# Fitting a helical minibinder to a Hexamita hydrolase

A tyrosine stood out on one helix of the target, within reach of both helices of the binder. Around it lay a mixture of hydrophobic side chains, glutamines and charged groups. The target was a P-loop containing nucleoside triphosphate hydrolase from Hexamita inflata, possibly a single domain of it, and the binder was a 69-residue minibinder.

Target sequence: MRTQINLTIMGSQNSNKNVILQDFVQNYNLNAEPIQQFNILKIIKDIPIMFQINYIETNFEHIDTFKTVMSESNVVIICFDSSQQETVDKVQYYIPLLKMTKQQILIVDTSSSFQQQNVQFVLYVKELLEEFQIQTIEKQNIVEKIVEYNLK

Starting binder sequence: MSEEEEEEERRNEEFARFLRRKLKLIEEQIEEFERKLEEDPEFYPEELEEVIRFLYRLKERFERKLERL

The predicted pose of the binder on its target:
Amino acid sequence: MRTQINLTIMGSQNSNKNVILQDFVQNYNLNAEPIQQFNILKIIKDIPIMFQINYIETNFEHIDTFKTVMSESNVVIICFDSSQQETVDKVQYYIPLLKMTKQQILIVDTSSSFQQQNVQFVLYVKELLEEFQIQTIEKQNIVEKIVEYNLK
Amino acid sequence: MSEEEEEEERRNEEFARFLRRKLKLIEEQIEEFERKLEEDPEFYPEELEEVIRFLYRLKERFERKLERL
Repeated sequence: MRTQINLTIMGSQNSNKNVILQDFVQNYNLNAEPIQQFNILKIIKDIPIMFQINYIETNFEHIDTFKTVMSESNVVIICFDSSQQETVDKVQYYIPLLKMTKQQILIVDTSSSFQQQNVQFVLYVKELLEEFQIQTIEKQNIVEKIVEYNLK
Repeated sequence: MSEEEEEEERRNEEFARFLRRKLKLIEEQIEEFERKLEEDPEFYPEELEEVIRFLYRLKERFERKLERL
């Protein structure tokens, strides 16, 4: 029985990926390193789960670096803000690379409200992900959802 | 031209610019991956070929969308 989840959190600089990190890690300092690692024990539904998190601070534009980081993870969370075109560009950039991985991929829109979303960007990402059969996941309760997907 | 027609034309122009940006990124990514396949033939060659084929399909899809605008 596994009690460890190896998780990568990534997205462009303005994708608000720190919002997702905060659900796992309460006290942290981010630095300028390209990859930052966190080890956090959480008890979810009475099960102790160790999260080993790779937080990707910078955009990876090299396939070698992307593939290496992804291969060390059970779960990869890719963040975008549907009000920000740059973050949508990065989702598109990463999606073809997902065919090179067997990890669980979760795409998260971090926009603060439905009203701030650019409809064209939301529809574009949704259409693109349907071709890969990748589900978006809502940011609410993401820790519990990840545990449910990875227990058994 | 009515205000409704001007707004629709403006949205189409924004979407066309968006698609042209995506096409440029796709073309750059194809070049990067084709170069990687040639320079490092042991780096996941079957998967990389599949990704390249996908990128060509995606490019064609966006080119068709752009033609309809």

Every structure and binding effect here came from a prediction model, so each is presumably a fair guess, but none was measured.

The binder's first helix ran past target Q120, D89, Y93 and I63. After a loop, its second helix returned along target M100, P96, F132 and L128 toward that tyrosine, Y124. All edits were to the binder. Each design was made from, and compared with, the best so far, called the working design.

## 1. E32M and F62L

E32, in the first helix, hydrogen-bonded to target Y93, and F62, in the second, rested against target Y124. With methionine and leucine in their places, the design was predicted to bind worse. The model could not place it confidently, so its contacts were unknown. Losing either the hydrogen bond or the aromatic ring could have mattered.

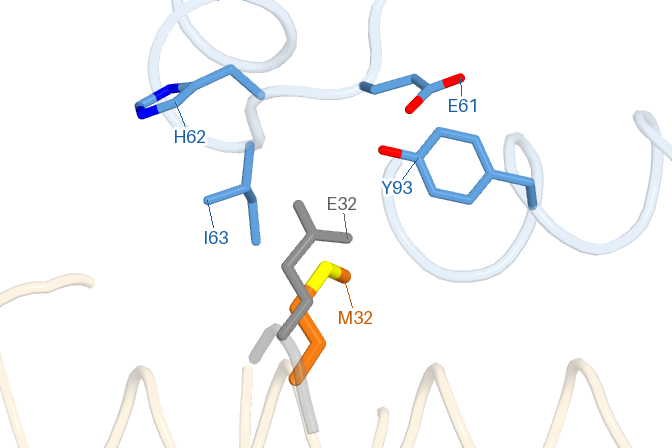
E32M near target H62, I63 and Y93, with the old side chain gray, the new one orange and target residues blue. Only one of the repeated predictions is pictured each time, with dashes for its possible hydrogen bonds; the text follows the consensus of the predictions, so the two can differ.

## 2. D40E and F54K

Loop residue D40 sat near the like charge of target D64, while F54, in the second helix, lay against target P96, K99, E131 and F132. The pair of edits was predicted to bind far better, and this became the working design.

E40 made no lasting contact, and K54 leaned on target E131 and F132. Binder F33 gained target P96, and binder L55 gained target F132. Removing the bulky ring may have let the helices settle, or repulsion at the loop may have eased.

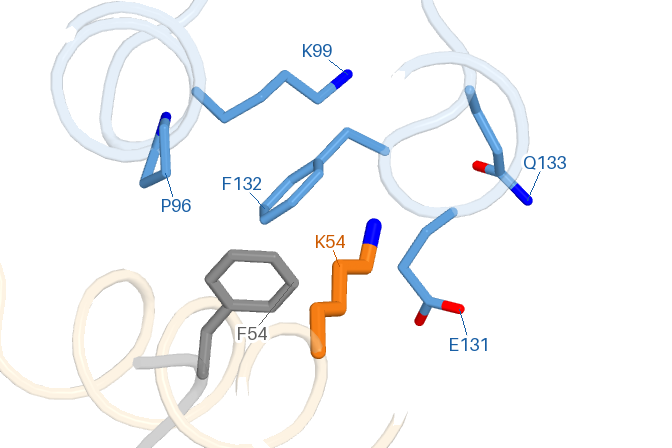
F54K beside target P96, K99, E131 and F132.

## 3. F15S and F33L

Both phenylalanines belonged to the first helix, F15 touching target Q120 and F33 covering target P96 and L97. Predicted binding stayed about the same, and the edits were not kept. S15 hydrogen-bonded to Q120, while L33 only grazed target I63 and L97. Either both rings were dispensable or a gain offset a loss.

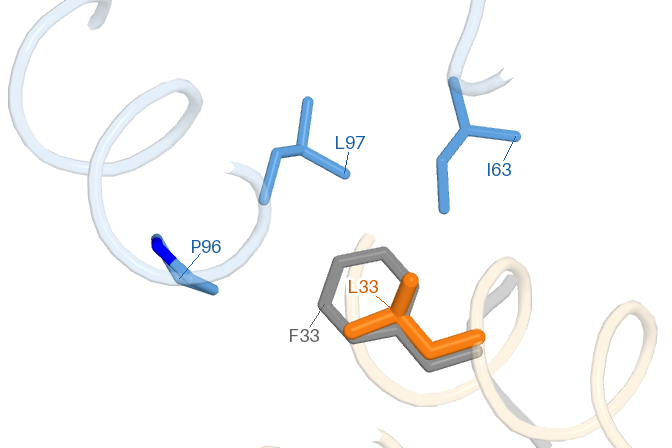
F33L with target I63, P96 and L97.

## 4. R21Q, Q29I, K54L and L58K

In the first helix, R21 touched target Q85, and Q29 met target Y93 and P96, hydrogen-bonding to the Y93 backbone. In the second, K54 contacted target E131 and F132, and L58 target L128. This design was predicted to bind far worse, and no reliable pose emerged. Isoleucine cannot replace an amide's hydrogen bond, and lysine may have suited the hydrophobic L128 poorly.

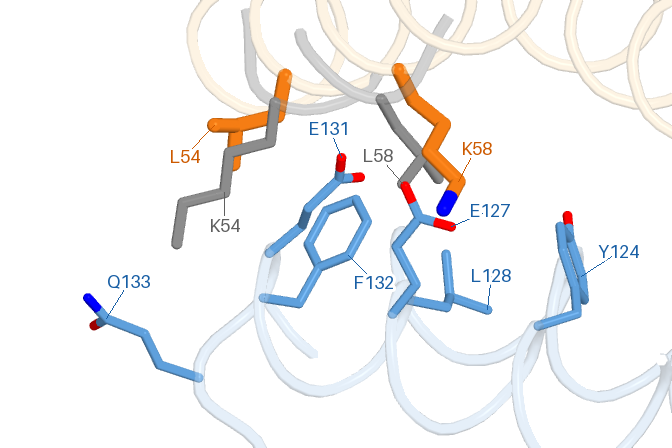
L58K and K54L near target L128, E131 and F132.

## 5. E14N and F18Y

Early in the first helix, E14 brushed target Q120, and F18 nestled among target Q85, Q120, F121 and Y124. The model predicted worse binding. N14 had no persistent partner, Y18 kept only Q85 and F121, and binder L58 lost target L128. The added hydroxyl may have shifted the ring away from Y124.

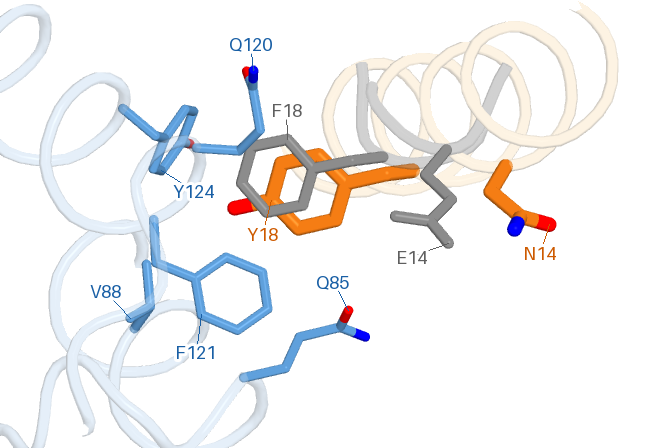
F18Y and E14N near target Q85, Q120, F121 and Y124.

## 6. K22Q and E32M

K22, in the first helix, formed a salt bridge with target D89 and lay against target Y124. E32 now only skimmed target Y93. Predicted to bind better, this variant became the working design.

Q22 hydrogen-bonded to D89 and stayed against Y124, while M32 lightly touched target L97. Binder F18 traded target Q120 for V88, and binder I26 reached target Q92. The shorter glutamine may have allowed a closer fit, though neither edit was tested alone.

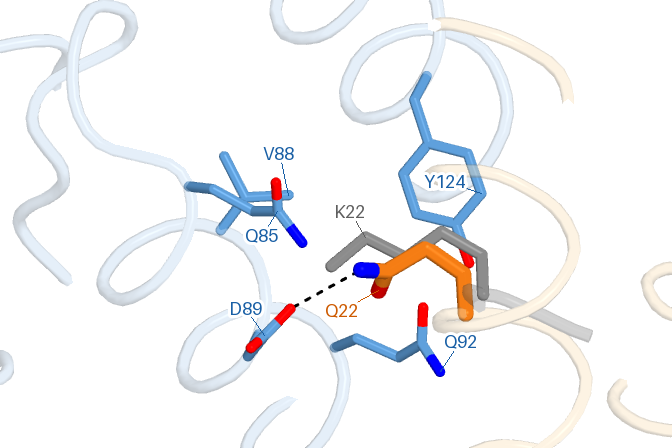
K22Q with target D89, Q92 and Y124.

## 7. F15L, F18Y, E47P and L58M

F15 touched target Q120, and F18 sat among target Q85, V88, F121 and Y124. On the second helix, E47 met target M100, and L58 met target L128 and E131. Together the edits were predicted to bind far worse.

L15 retained Q120 and M58 added Y124, but Y18 left Q85 and V88, and P47 lost M100. Tyrosine again seemed to sit differently from phenylalanine, and proline, lacking a backbone NH, may have disturbed its helix.

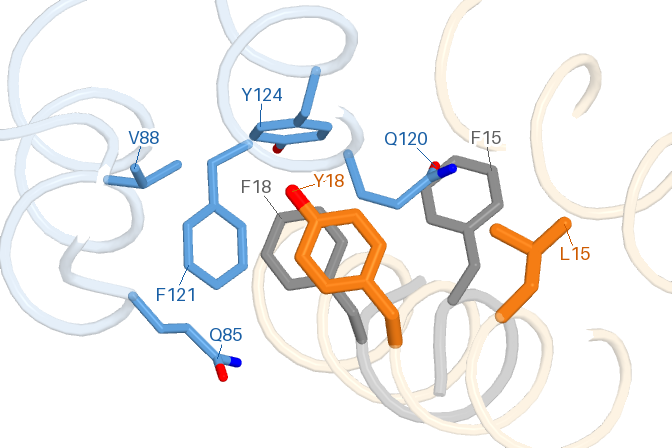
F18Y and F15L near target V88, Q120, F121 and Y124.

## 8. K36Y and K65R

K36, late in the first helix, touched target I63 and paired with target D64. K65, late in the second, paired with target E127. The prediction hardly moved, and the working design stood. R65 preserved its salt bridge, whereas Y36 kept only I63, hinting that the D64 bridge contributed little.

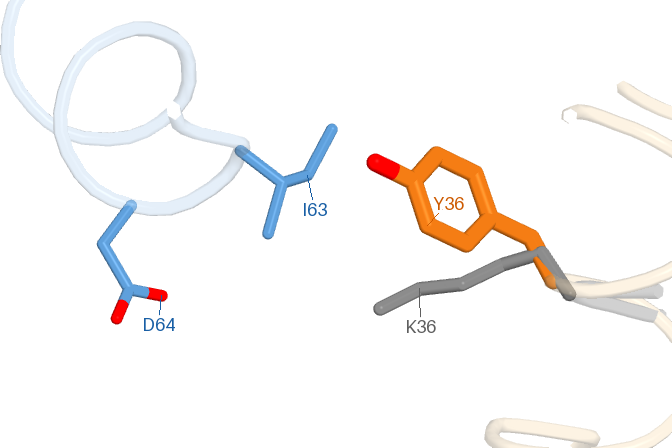
K36Y beside target I63 and D64.

## 9. K36Y and L48V

The same edit to K36, the partner of target I63 and D64, came with a shortening of L48, which touched target M100 from the second helix. This design was predicted to bind about equally well and was not adopted. Y36 still met I63, and V48 still reached M100, so a smaller hydrophobic group apparently sufficed.

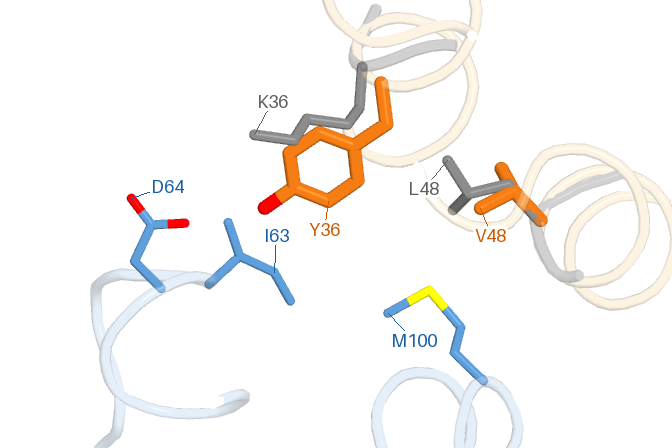
K36Y and L48V with target I63, D64 and M100.

## 10. F15E, K24E, L25I and R61K

In the first helix, F15 touched target Q120, K24 had no regular partner, and L25 lay against target D89. In the second, R61 bridged to target E127 and E131. These edits were predicted to bind better and were all carried into the working design.

E15 kept Q120, E24 remained free, and K61 paired only with E127. I25 spread across target D89, Q92 and Y93. Binder E28 gained a hydrogen bond to Y93, binder Q29 gained one to the Q92 backbone, and binder M32 reached target I63. A snugger first helix was a plausible reason, but no single edit could be credited.

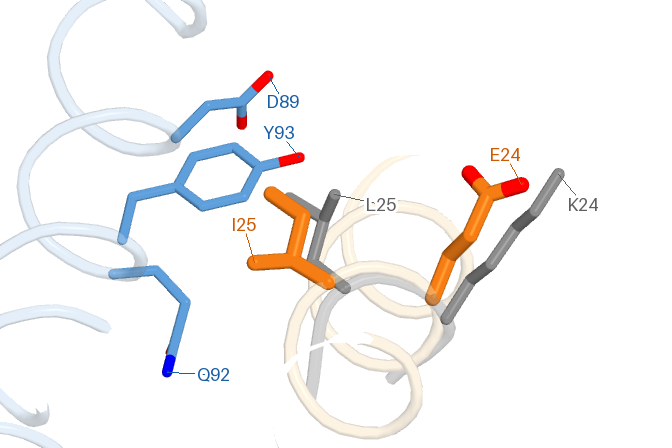
L25I and K24E near target D89, Q92 and Y93.

## 11. E15L and K36R

E15 rested against target Q120, and K36 engaged target I63 and D64. Little change in binding was predicted, so neither edit was retained. L15 held Q120, and R36 kept the salt bridge but left I63. Binder M32 also lost target H62 and I63, suggesting that these outer contacts were forgiving.

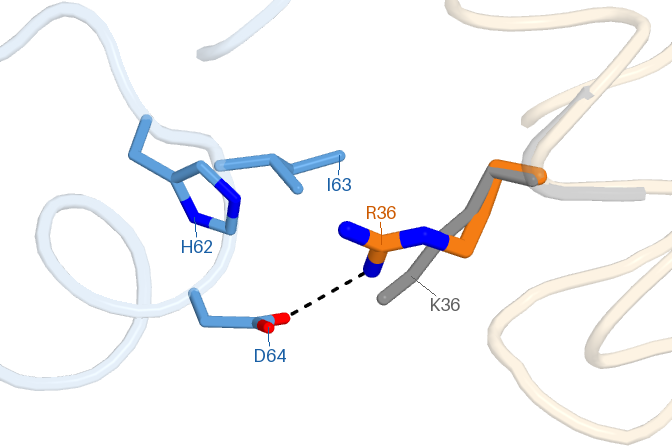
K36R with target H62, I63 and D64.

## 12. E28F, Q29S, K54V and L55F

E28 hydrogen-bonded to target Y93, and Q29 to target Q92 and the backbones of both. On the second helix, K54 touched target E131 and F132, and L55 target P96 and F132. Far worse binding was predicted, with no trustworthy placement. Serine was probably too short to reproduce the glutamine's bonds, and phenylalanine at 55 may have crowded P96.

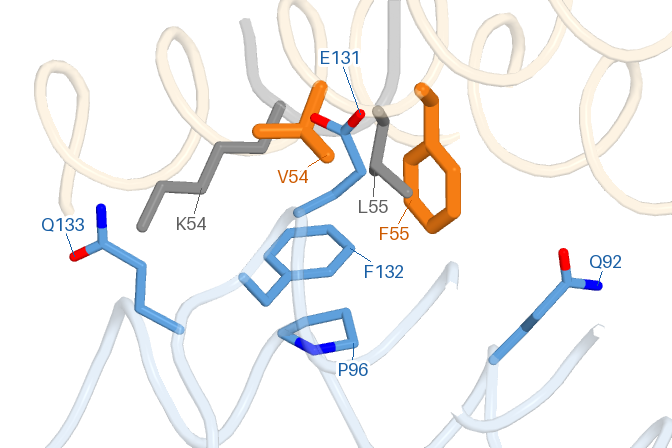
L55F and K54V near target P96, E131 and F132.

## 13. Q22L and I26L

Q22 hydrogen-bonded to target D89 and touched target Y124, while I26, a turn further along, met target Q92. The double edit was predicted to bind far worse. L26 kept Q92. L22 contacted Q92 and Y124 but lost D89, and binder Q29 lost its bond to the Q92 side chain. Leaving the aspartate without this polar partner was a likely cost.

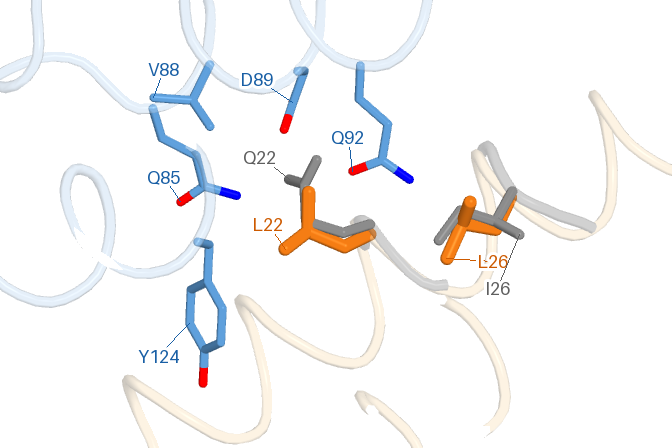
Q22L and I26L beside target D89, Q92 and Y124.

## 14. E15R, Q22P, Q29N and E42G

E15 touched target Q120, Q22 engaged target D89 and Y124, and Q29 bonded to target Q92 and Y93 while touching P96. Loop residue E42 had no stable partner. The resulting design was predicted to bind far worse.

R15 and G42 made no lasting contacts. P22 lost D89, N29 retained only the Q92 backbone bond, and binder F18 left target Q85 and V88. Proline may have distorted the helix, and asparagine probably lacked glutamine's reach.

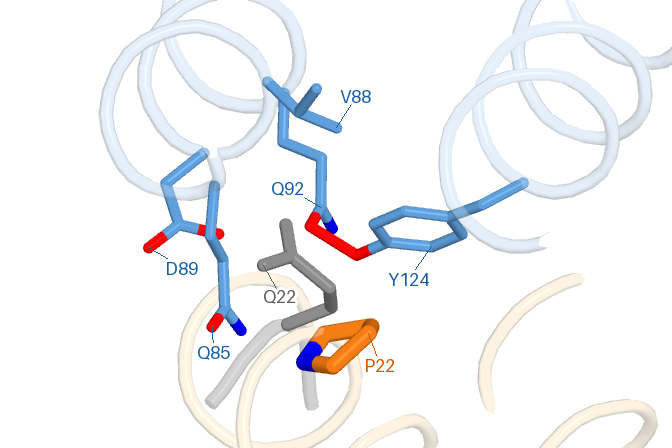
Q22P near target D89, Q92 and Y124.

## 15. F18I, Q29D, V51L and L55I

F18 lay among target Q85, V88, F121 and Y124, and Q29 bonded to target Q92 and Y93. On the second helix, V51 and L55 both met target P96 and F132. Here the prediction was for far worse binding, and the pose was too uncertain to read. Aspartate cannot donate hydrogen bonds to backbone carbonyls, and the reshaped hydrophobic groups may also have fitted badly.

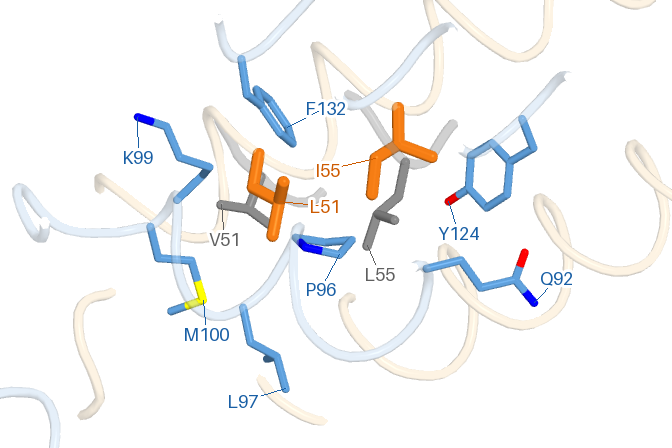
V51L and L55I near target P96, K99 and F132.

## 16. E47Y and F62I

Toward opposite ends of the second helix, E47 touched target M100 and F62 touched target Y124 and E127. The design was predicted to bind worse. Y47 nevertheless hydrogen-bonded to the backbone of target P96, K99 and M100. I62 kept only Y124, and binder L58 lost target L128. As in design 1, removing the ring at 62 may have been costly, here despite new bonds elsewhere.

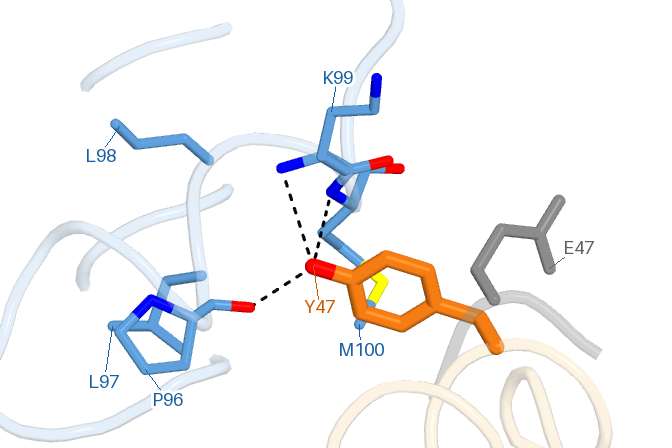
E47Y with target P96, K99 and M100.

## 17. Q22K, Q29L, L48S and K54I

Q22 bonded to target D89, and Q29 to target Q92 and Y93. L48 touched target I63 and M100, and K54 target E131 and F132. Binding was predicted to be far worse.

The restored K22 did not recover its D89 salt bridge. L29 touched Y93 without hydrogen bonding, S48 scarcely reached M100, and I54 kept the lysine's neighbors. Lost polar bonds along the first helix offered one likely explanation.

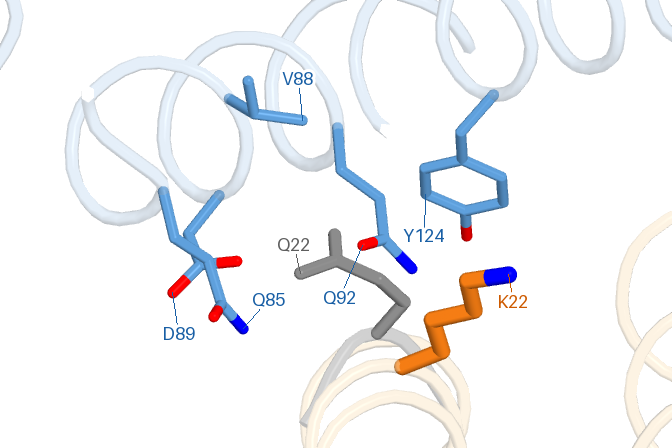
Q22K beside target D89, Q92 and Y124.

## 18. L19F and L58A

L19, in the first helix, grazed target Y124, and L58, in the second, lay against target L128 and E131. This pair was predicted to bind far worse. F19 made fuller contact with Y124, but A58 hardly reached its neighbors, and binder V51 lost target F132. Alanine probably left a gap over L128, although the new ring may also have pushed the binder aside.

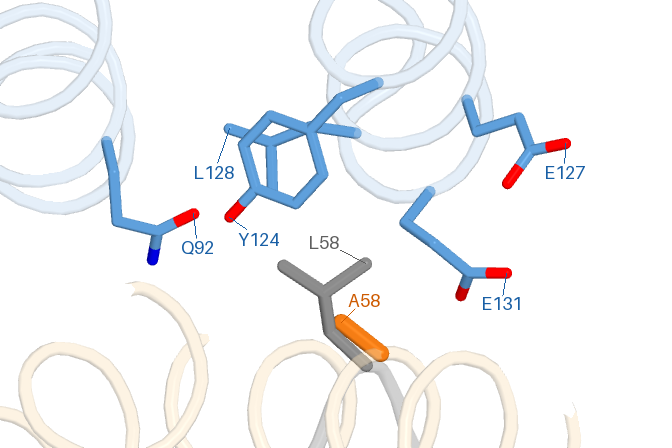
L58A near target Y124, L128 and E131.

## What the predictions favored

Design 10 was the best overall, predicted to bind far better than the start, with a confidently modelled interface. It carried F15E, K22Q, K24E, L25I, E32M, D40E, F54K and R61K.

Final binder sequence: MSEEEEEEERRNEEEARFLRRQLEIIEEQIEMFERKLEEEPEFYPEELEEVIRKLYRLKEKFERKLERL

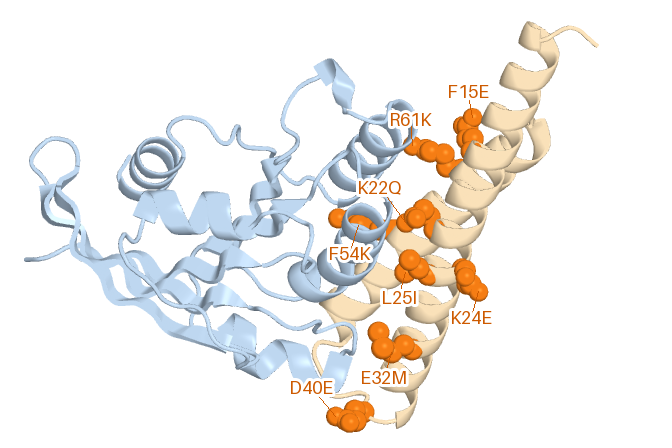
The final complex, with the target pale blue, the binder pale orange and side chains that differ from the start as orange spheres.

Because edits came in groups, each preference remained an inference. Around target Y124, the predictions favored phenylalanine at binder positions 18 and 62, with leucine at 58 against target L128. Binder V51 and L55 supplied aliphatic surface for target P96 and F132. Lysine was favored at neighboring 54, though its contacts did not clearly explain why.

Along target D89, Q92 and Y93, the predictions favored glutamines at binder positions 22 and 29 for hydrogen bonding, with isoleucines at 25 and 26 between them. Every design that replaced Q29 was predicted to bind far worse.

The edges appeared more tolerant. Binder positions 15 and 36 accepted varied side chains, and E40 still lay near the like charge of target D64 in the final model. The predictions argued against tyrosine at 18, aliphatic groups at 62, alanine or lysine at 58, proline within the helices, and hydrophobic replacements for either of the two glutamines.